A tryptophan near the N terminus is the most distinctive residue of this binding site on actin-related protein 2/3 complex subunit 5 from Saccharomyces cerevisiae. The site also takes in helices from much later in the chain, and the binder is a 92-residue minibinder with five strands and one helix. All structures and binding outcomes here are computational estimates, and none has been measured.

Target sequence: MEADWRRIDIDAFDPESGRLTAADLVPPYETTVTLQELQPRMNQLRSLATSGDSLGAVQLLTTDPPYSADAPTKEQYFKSVLEALTQVRQADIGNVIKNLSDSQRDVLVKYLYKGMSVPQGQKQGGVLLAWLERITQVSGVTPIVHYISDRRTV

Starting binder: SDDYTTTIDWIIEARDGGYIYVFIGYHVEDEDGDITYYVKQVVRDEDDEDDDPGDYEGWDSKTIPINKEASIELRRELVKIFKGNFRLYINN

The predicted pose of the binder on its target:
């Protein structure tokens, strides 16, 4: 038997049924992280990335991601994240990942999938997938389970 | 909308660590001929008695928009990740 695709209900793939709405993205948080609060971190991230401190840059971008920010703020922060990830040399990716915690690797996977899904990251698909492959070489498939199961979005 | 046409491009069903994964690359063409690609990713515990008839209700799931080339490349990476513990369908 090839794949189990005969069990798949094609009507369940209606774009509107799988699409996140603004209401789905605004949880009932008591506090919201603002772009102004993120600006110092974005400045530091750019500095670390351009100075060649790849581990410091990736540790920063994977720490306390702005889950509670509004969509425009998340997108502005993500541009800084993508810039930093694409500046890391291919030869350095493995060492960076080995020095991340499990929690930081889970955050990284969220940003990799986001990068594949947004226009800003579409030209960077090869770089993003190189990161994903190296994460799974270190951690197995566990970060992918965590990504699929975690409702928090970056 | 009933104006969309959905085409499944590829499916990976995989098992690992007590979980069942299904990854589905597909695209949707609207009535203007505009095509958007998606990847749906679903997972459940292998021992869970939840009987999903193919709509994956009750599974943990993520669906993301993606471009065509990234969809193909993601499929190829998933094949490498599961190291032969998968079934693959490609719609030609």
């Amino acid at each position: 038997m090839e794949a189990d695709w005969r069990r798949i209900d094609i009507d369940a793939f209606d774009p509107e049924s799988g699409r996140l709405t603004a209401a789905d993205l605004v949880p009932p948080y008591e506090t919201t992280v603002t772009l102004q609060e993120l600006q110092p971190r974005m400045n530091q991230l750019r500095s670390l990335a351009t100075s060649g401190d790849s581990l410091g840059a990736v540790q920063l971008l994977t720490t306390d991601p702005p889950y509670s920010a509004d969509a425009p703020t998340k997108e502005q922060y993500f541009k800084s994240v993508l810039e930093a990830l694409t500046q890391v040399r291919q030869a350095d990716i493995g060492n960076v990942i080995k020095n991340l915690s499990d929690s930081q690797r889970d955050v990284l996977v969220k940003y990799l999938y986001k990068g594949m899904s947004v226009p800003q990251g579409q030209k960077q698909g090869g770089v993003l997938l190189a990161w994903l492959e190296r994460i799974t070489q270190v951690s197995g498939v566990t970060p992918i389970v965590h990504y699929i199961s975690d409702r928090r979005t970056v | 909308s009933d104006d969309y046409t959905t085409t499944i491009d590829w499916i990976i069903e995989a098992r690992d660590g007590g979980y069942i994964y299904v990854f589905i690359g597909y695209h949707v063409e609207d009535e203007d001929g505009d095509i958007t690609y998606y990847v749906k990713q679903v997972v459940r515990d292998e021992d869970d008695e939840d009987d999903d008839p193919g709509d994956y209700e009750g599974w943990d799931s993520k669906t993301i928009p993606i471009n065509k080339e990234a969809s193909i490349e993601l499929r190829r990476e998933l094949v490498k990740i599961f190291k032969g513990n998968f079934r693959l369908y490609i719609n030609n």

Each step edits the incumbent, the best design so far.

## Step 1: positions 6 and 43

Changing T to E at position 6 and V to Y at position 43 is predicted to be severely damaging. On strand 1, E6 keeps threonine's contact with target I10 and hydrogen-bonds to the backbone of target D11, but brings two negative charges together. On strand 3, Y43 reaches beyond target I148 to V145 and S149, and the binder shifts. Charge repulsion, excess bulk or both may be responsible. The starting design remains the incumbent.

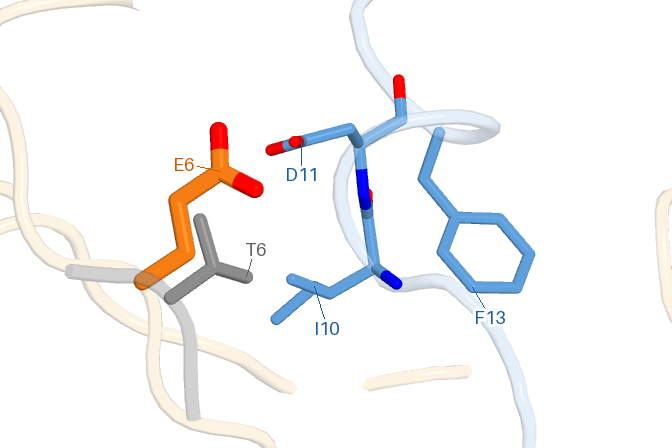
T to E at position 6 beside target I10, D11 and F13, with the old side chain gray, the new one orange and target residues blue. Here and below, any dashes link polar atoms that lie close in one sampled model; some don't hold up in repeat predictions, and the text doesn't count them.

## Step 2: positions 57 and 77

With E to S at position 57 and E to L at position 77, the design is predicted to bind much more tightly. Loop position 57 makes no lasting contact in either form. On the helix, E77 lay against target L129 and the similarly charged E133, whereas L77 rests on target L132 and E133. Replacing repulsion with nonpolar packing is the likeliest explanation, although neither edit is tested alone. Both are carried forward.

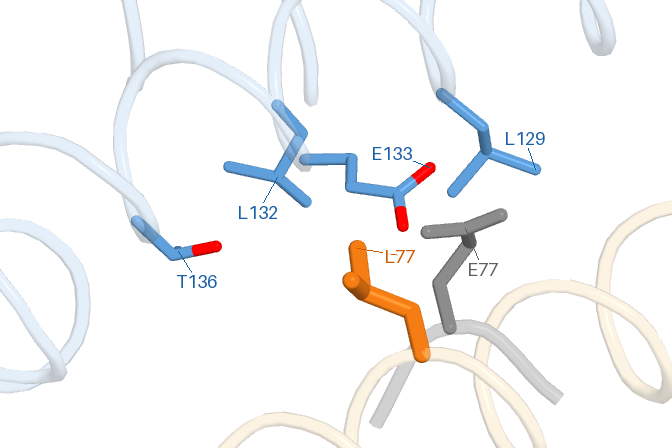
E to L at position 77, with target L129, L132, E133 and T136.

## Step 3: positions 49 and 60

The pair E to D at position 49 and D to P at position 60 is predicted to be tolerated, without gain. Loop residue 49 has no steady partner before or after. On strand 4, proline gives up aspartate's hydrogen bond to target S149 and only grazes that residue and I148, suggesting that the bond is dispensable. The incumbent stands.

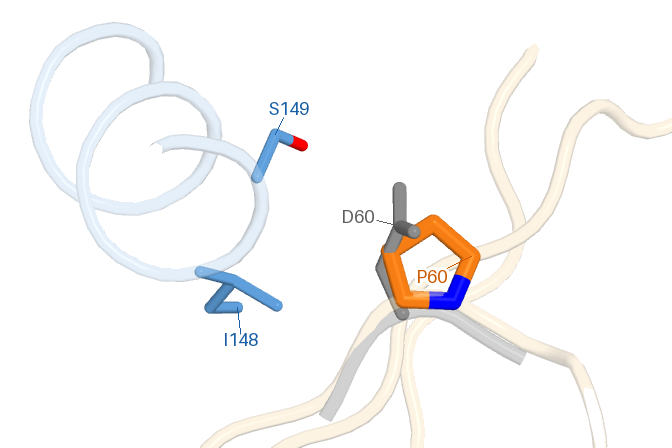
D to P at position 60, with target I148 and S149.

## Step 4: positions 13 and 54

A variant with E to V at position 13 and G to I at position 54 is predicted to bind more weakly. V13 on strand 1 meets target I8, where glutamate had no stable contact. In the loop, G54 brushed target R7, I8 and D9, while I54 presses against D9 and A12. The binder shifts, losing contacts with target F13 and P15. The loop may need glycine's small size or flexibility, but the two effects cannot be separated. Neither edit is kept.

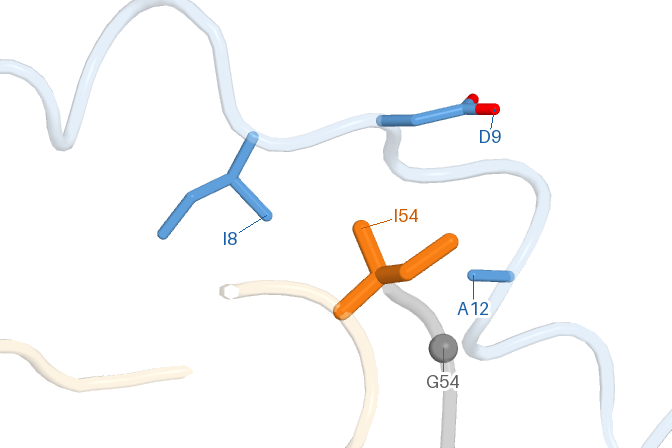
G to I at position 54, with target I8, D9 and A12 and the old binder overlaid on the new pose.

## Step 5: positions 16 and 21

Editing D to A at position 16 and Y to F at position 21 is predicted to be slightly advantageous. A16 on strand 1 settles against target V141, which aspartate scarcely reached. F21 on strand 2 retains tyrosine's contacts with target V141 and V145. Each edit removes a polar group beside these valines, which plausibly suits a hydrophobic surface. This variant becomes the incumbent.

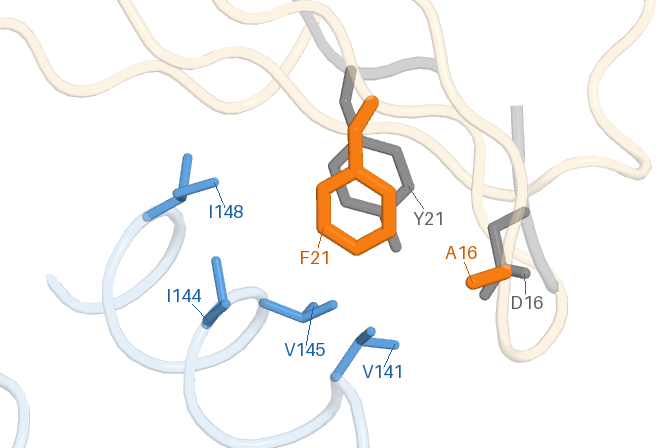
Y to F at position 21 and D to A at position 16, with target V141, I144, V145 and I148.

## Step 6: positions 17 and 80

After G to E at position 17 and K to R at position 80, the binder is predicted to bind slightly more tightly. Where glycine only skimmed target V141, loop residue E17 lies against G140 and V141 and hydrogen-bonds to the V141 backbone. On the helix, R80 preserves lysine's salt bridge to target E133, though not its packing. The new hydrogen bond may supply the small gain, but arginine could also contribute. Both edits are retained.

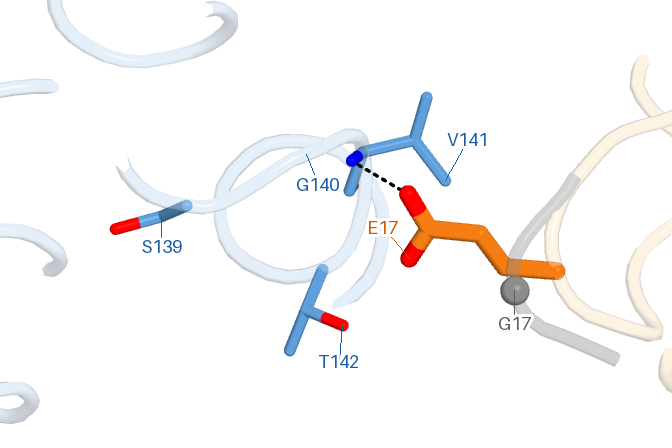
G to E at position 17, with target S139, G140, V141 and T142.

## Step 7: positions 11 and 60

Together, I to Q at position 11 and D to Y at position 60 leave predicted binding about the same. On strand 1, Q11 trades isoleucine's contact with target I8 for packing against W5 and a hydrogen bond to its backbone. Y60 loses the hydrogen bond to target S149 but covers I148 and S149. The binder repositions, and these exchanges appear to balance. The incumbent is unchanged.

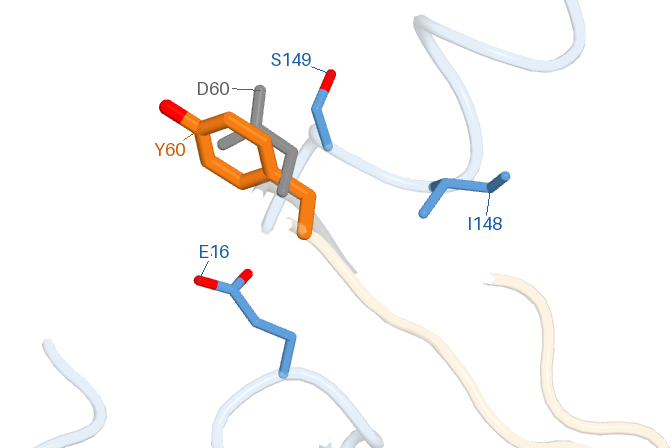
D to Y at position 60, with target E16, I148 and S149.

## Step 8: positions 6 and 61

Two aromatic edits, T to F at position 6 and S to F at position 61, are predicted to be neutral. T6 has no persistent contact in the incumbent, while F6 reaches target I10 and F13. On strand 4, F61 loses serine's faint touch on target I148, and neighboring D60 lets go of target S149. Gains on one strand may offset losses on the other. Neither edit is adopted.

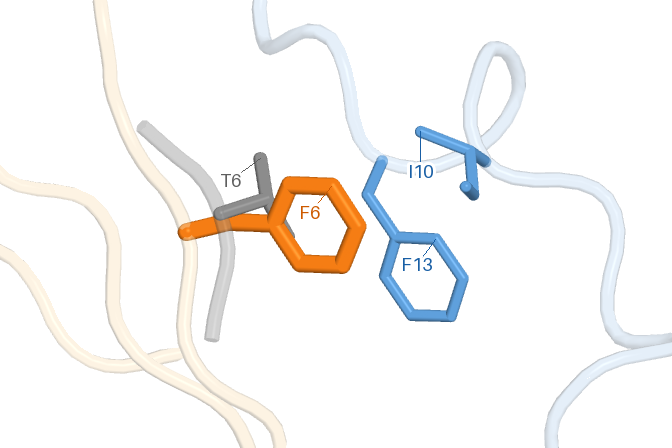
T to F at position 6, with target I10 and F13.

## Step 9: positions 6 and 64

Changing T to I at position 6 and I to M at position 64 is predicted to be tolerated, with no advantage. I6 finds target I10 and F13, as phenylalanine did. On strand 4, M64 adds target M116 to the existing contacts with Y113 and S117. The contacts do not explain why this extra packing brings no benefit, and the incumbent stays.

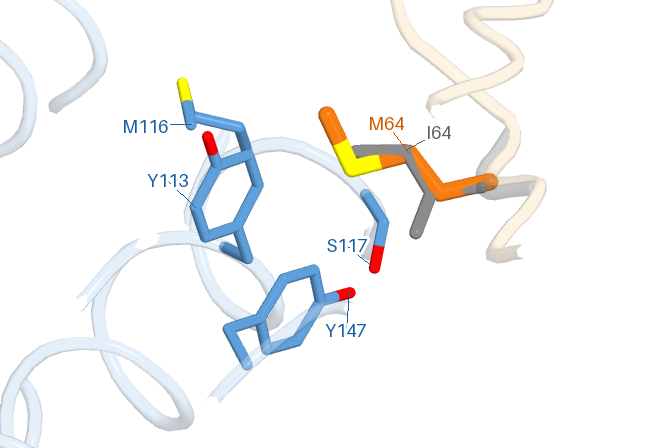
I to M at position 64, with target Y113, M116, S117 and Y147.

## Step 10: positions 11 and 40

The combination of I to M at position 11 and K to I at position 40 is predicted to be highly damaging. In the incumbent, I11 touches target I8, and K40 on strand 3 has no steady partner. The variant cannot be placed reliably on the target, so there are no new contacts to interpret. Position 11 accepted glutamine earlier, which casts some suspicion on the loss of lysine without clearing methionine. Both edits are discarded.

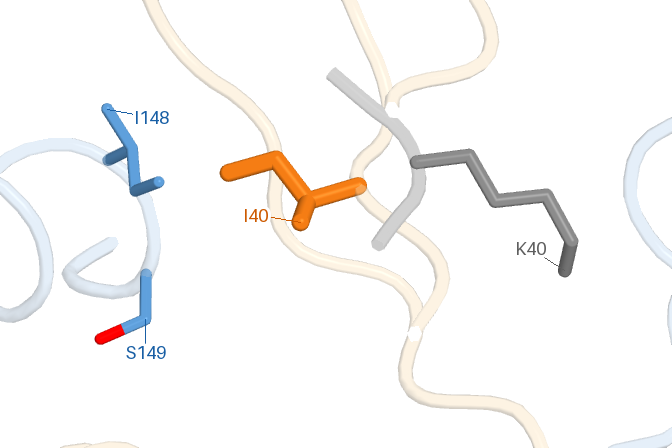
K to I at position 40, with target I148 and S149 and the old binder overlaid on the new pose.

## Step 11: positions 21 and 82

Predicted binding hardly changes with F to V at position 21 and F to L at position 82. F21 lay against target V141, V145 and I148, whereas valine only just reaches the last two. On the helix, L82 loses phenylalanine's contact with target V141. Neither ring seems essential, although new contacts from binder Y4 to target D14 and P15 may compensate. The incumbent keeps both phenylalanines.

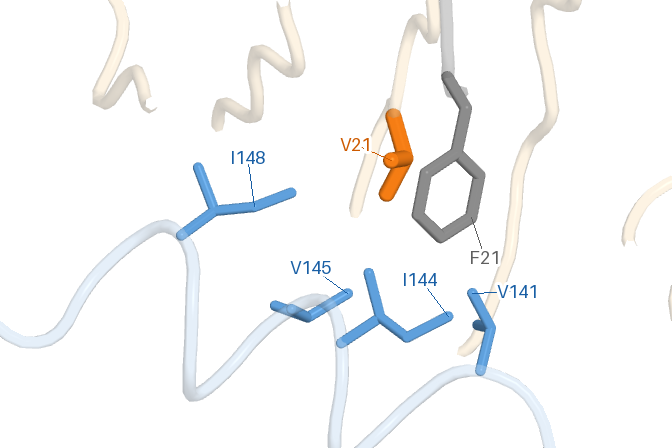
F to V at position 21, with target V141, I144, V145 and I148.

## Step 12: positions 16 and 19

The edits A to M at position 16 and Y to V at position 19 are predicted to be tolerated, but no better. Methionine touches target V141 as alanine did, while V19 on strand 2 largely gives up tyrosine's contact with target V145. Binder E17 also loses its hydrogen bond to the target backbone, so this region appears forgiving. The variant is set aside.

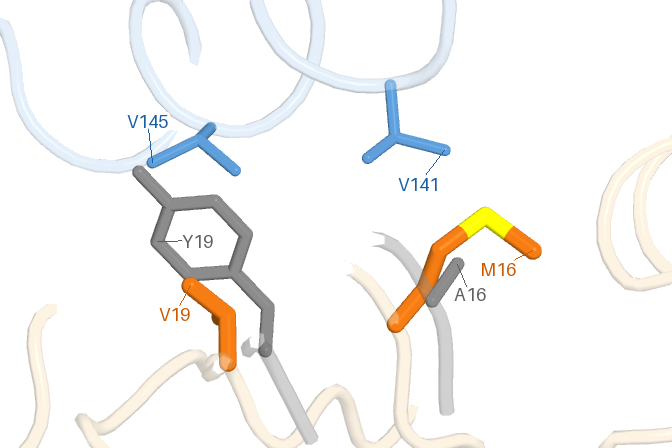
A to M at position 16 and Y to V at position 19, with target V141 and V145.

## Step 13: positions 21 and 89

With F to I at position 21 and Y to F at position 89, the design is predicted to bind about as tightly as before. I21 holds target V141 and V145 but not I148. On strand 5, F89 keeps tyrosine's contact with target W5 and adds E2, suggesting that the hydroxyl matters little. The incumbent holds.

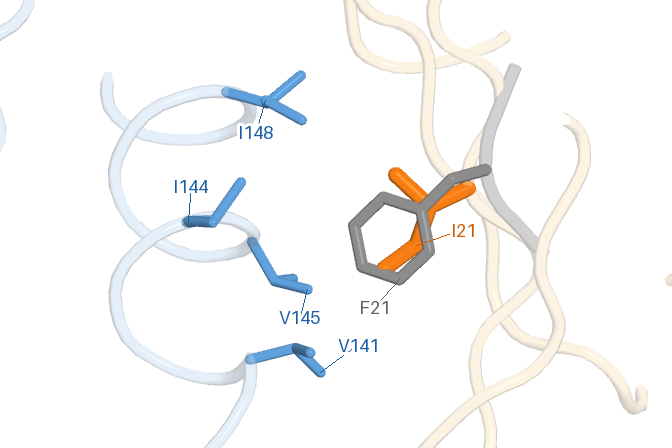
F to I at position 21, with target V141, I144, V145 and I148.

## Step 14: position 70

A single edit, A to L at position 70, is predicted to be slightly advantageous. Alanine at this helix position made no stable contact, while leucine reaches target M116, Q122, G125 and L129. Here the gain belongs to one edit, probably because the longer nonpolar side chain fills space beside the target's glycine. L70 joins the incumbent.

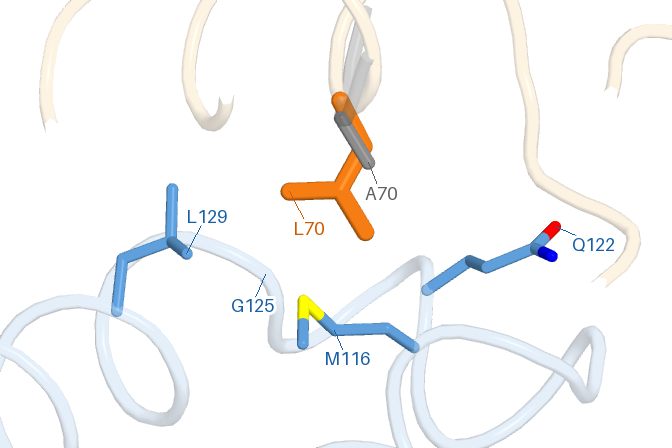
A to L at position 70, with target M116, Q122, G125 and L129.

## Step 15: positions 60 and 79

Pairing D to P at position 60 with V to L at position 79 is predicted to make no appreciable difference. Proline touches target S149 but again forfeits aspartate's hydrogen bond. Helix position 79 has no lasting contact with either side chain. Neither edit is carried forward.

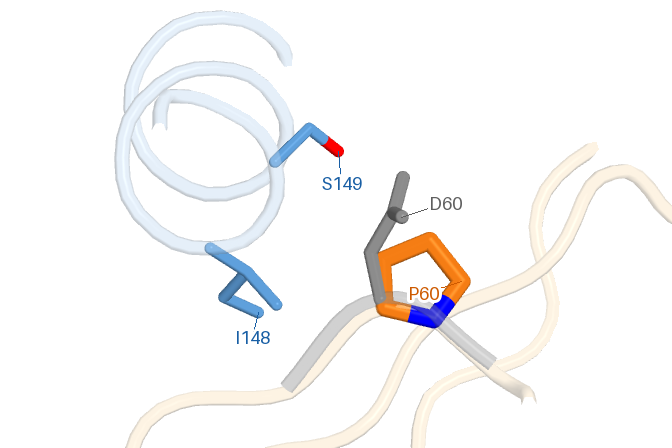
D to P at position 60, with target I148 and S149.

## What the target wants

The best design is the incumbent from step 14, which is predicted to bind much more tightly than the start. It carries A16, E17, F21, S57, L70, L77 and R80.

Final binder: SDDYTTTIDWIIEARAEGYIFVFIGYHVEDEDGDITYYVKQVVRDEDDEDDDPGDYSGWDSKTIPINKELSIELRRLLVRIFKGNFRLYINN

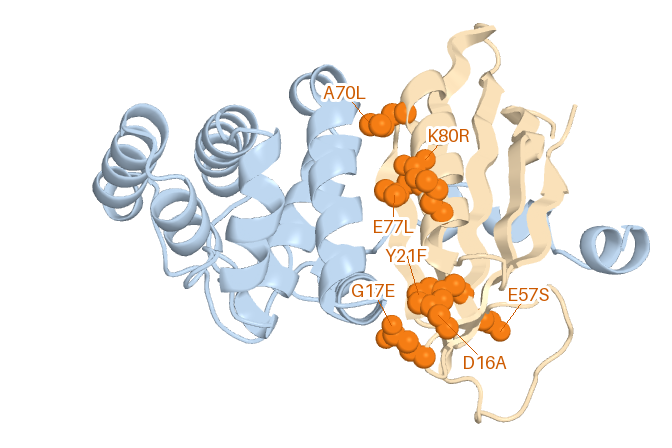
The final complex, with the target pale blue, the binder pale orange and side chains that differ from the start as orange spheres.

The predictions favor nonpolar side chains where the binder's helix faces target M116, L129 and L132, a role filled by L70, L74 and L77. The largest gain accompanies leucine in place of glutamate beside target E133, whose charge can pair with lysine or arginine at position 80.

On the sheet, the predictions favor nonpolar residues at positions 16 and 21 against target V141 and V145, with latitude in size, while nearby E17 bonds to the target backbone. Binder I11 and an aromatic ring at position 89 meet target W5, and binder I8 and I24 cover target F13. Binder Q41 hydrogen-bonds to target Y113, and K62 to the backbone around target I148, although positions 8, 24, 41 and 62 are never varied. Position 60 is permissive.

The predictions argue against placing acidic side chains near target E133 or D11. They also suggest caution with bulk at positions 43 and 54 and with replacing K40, though each of these warnings rests on paired edits.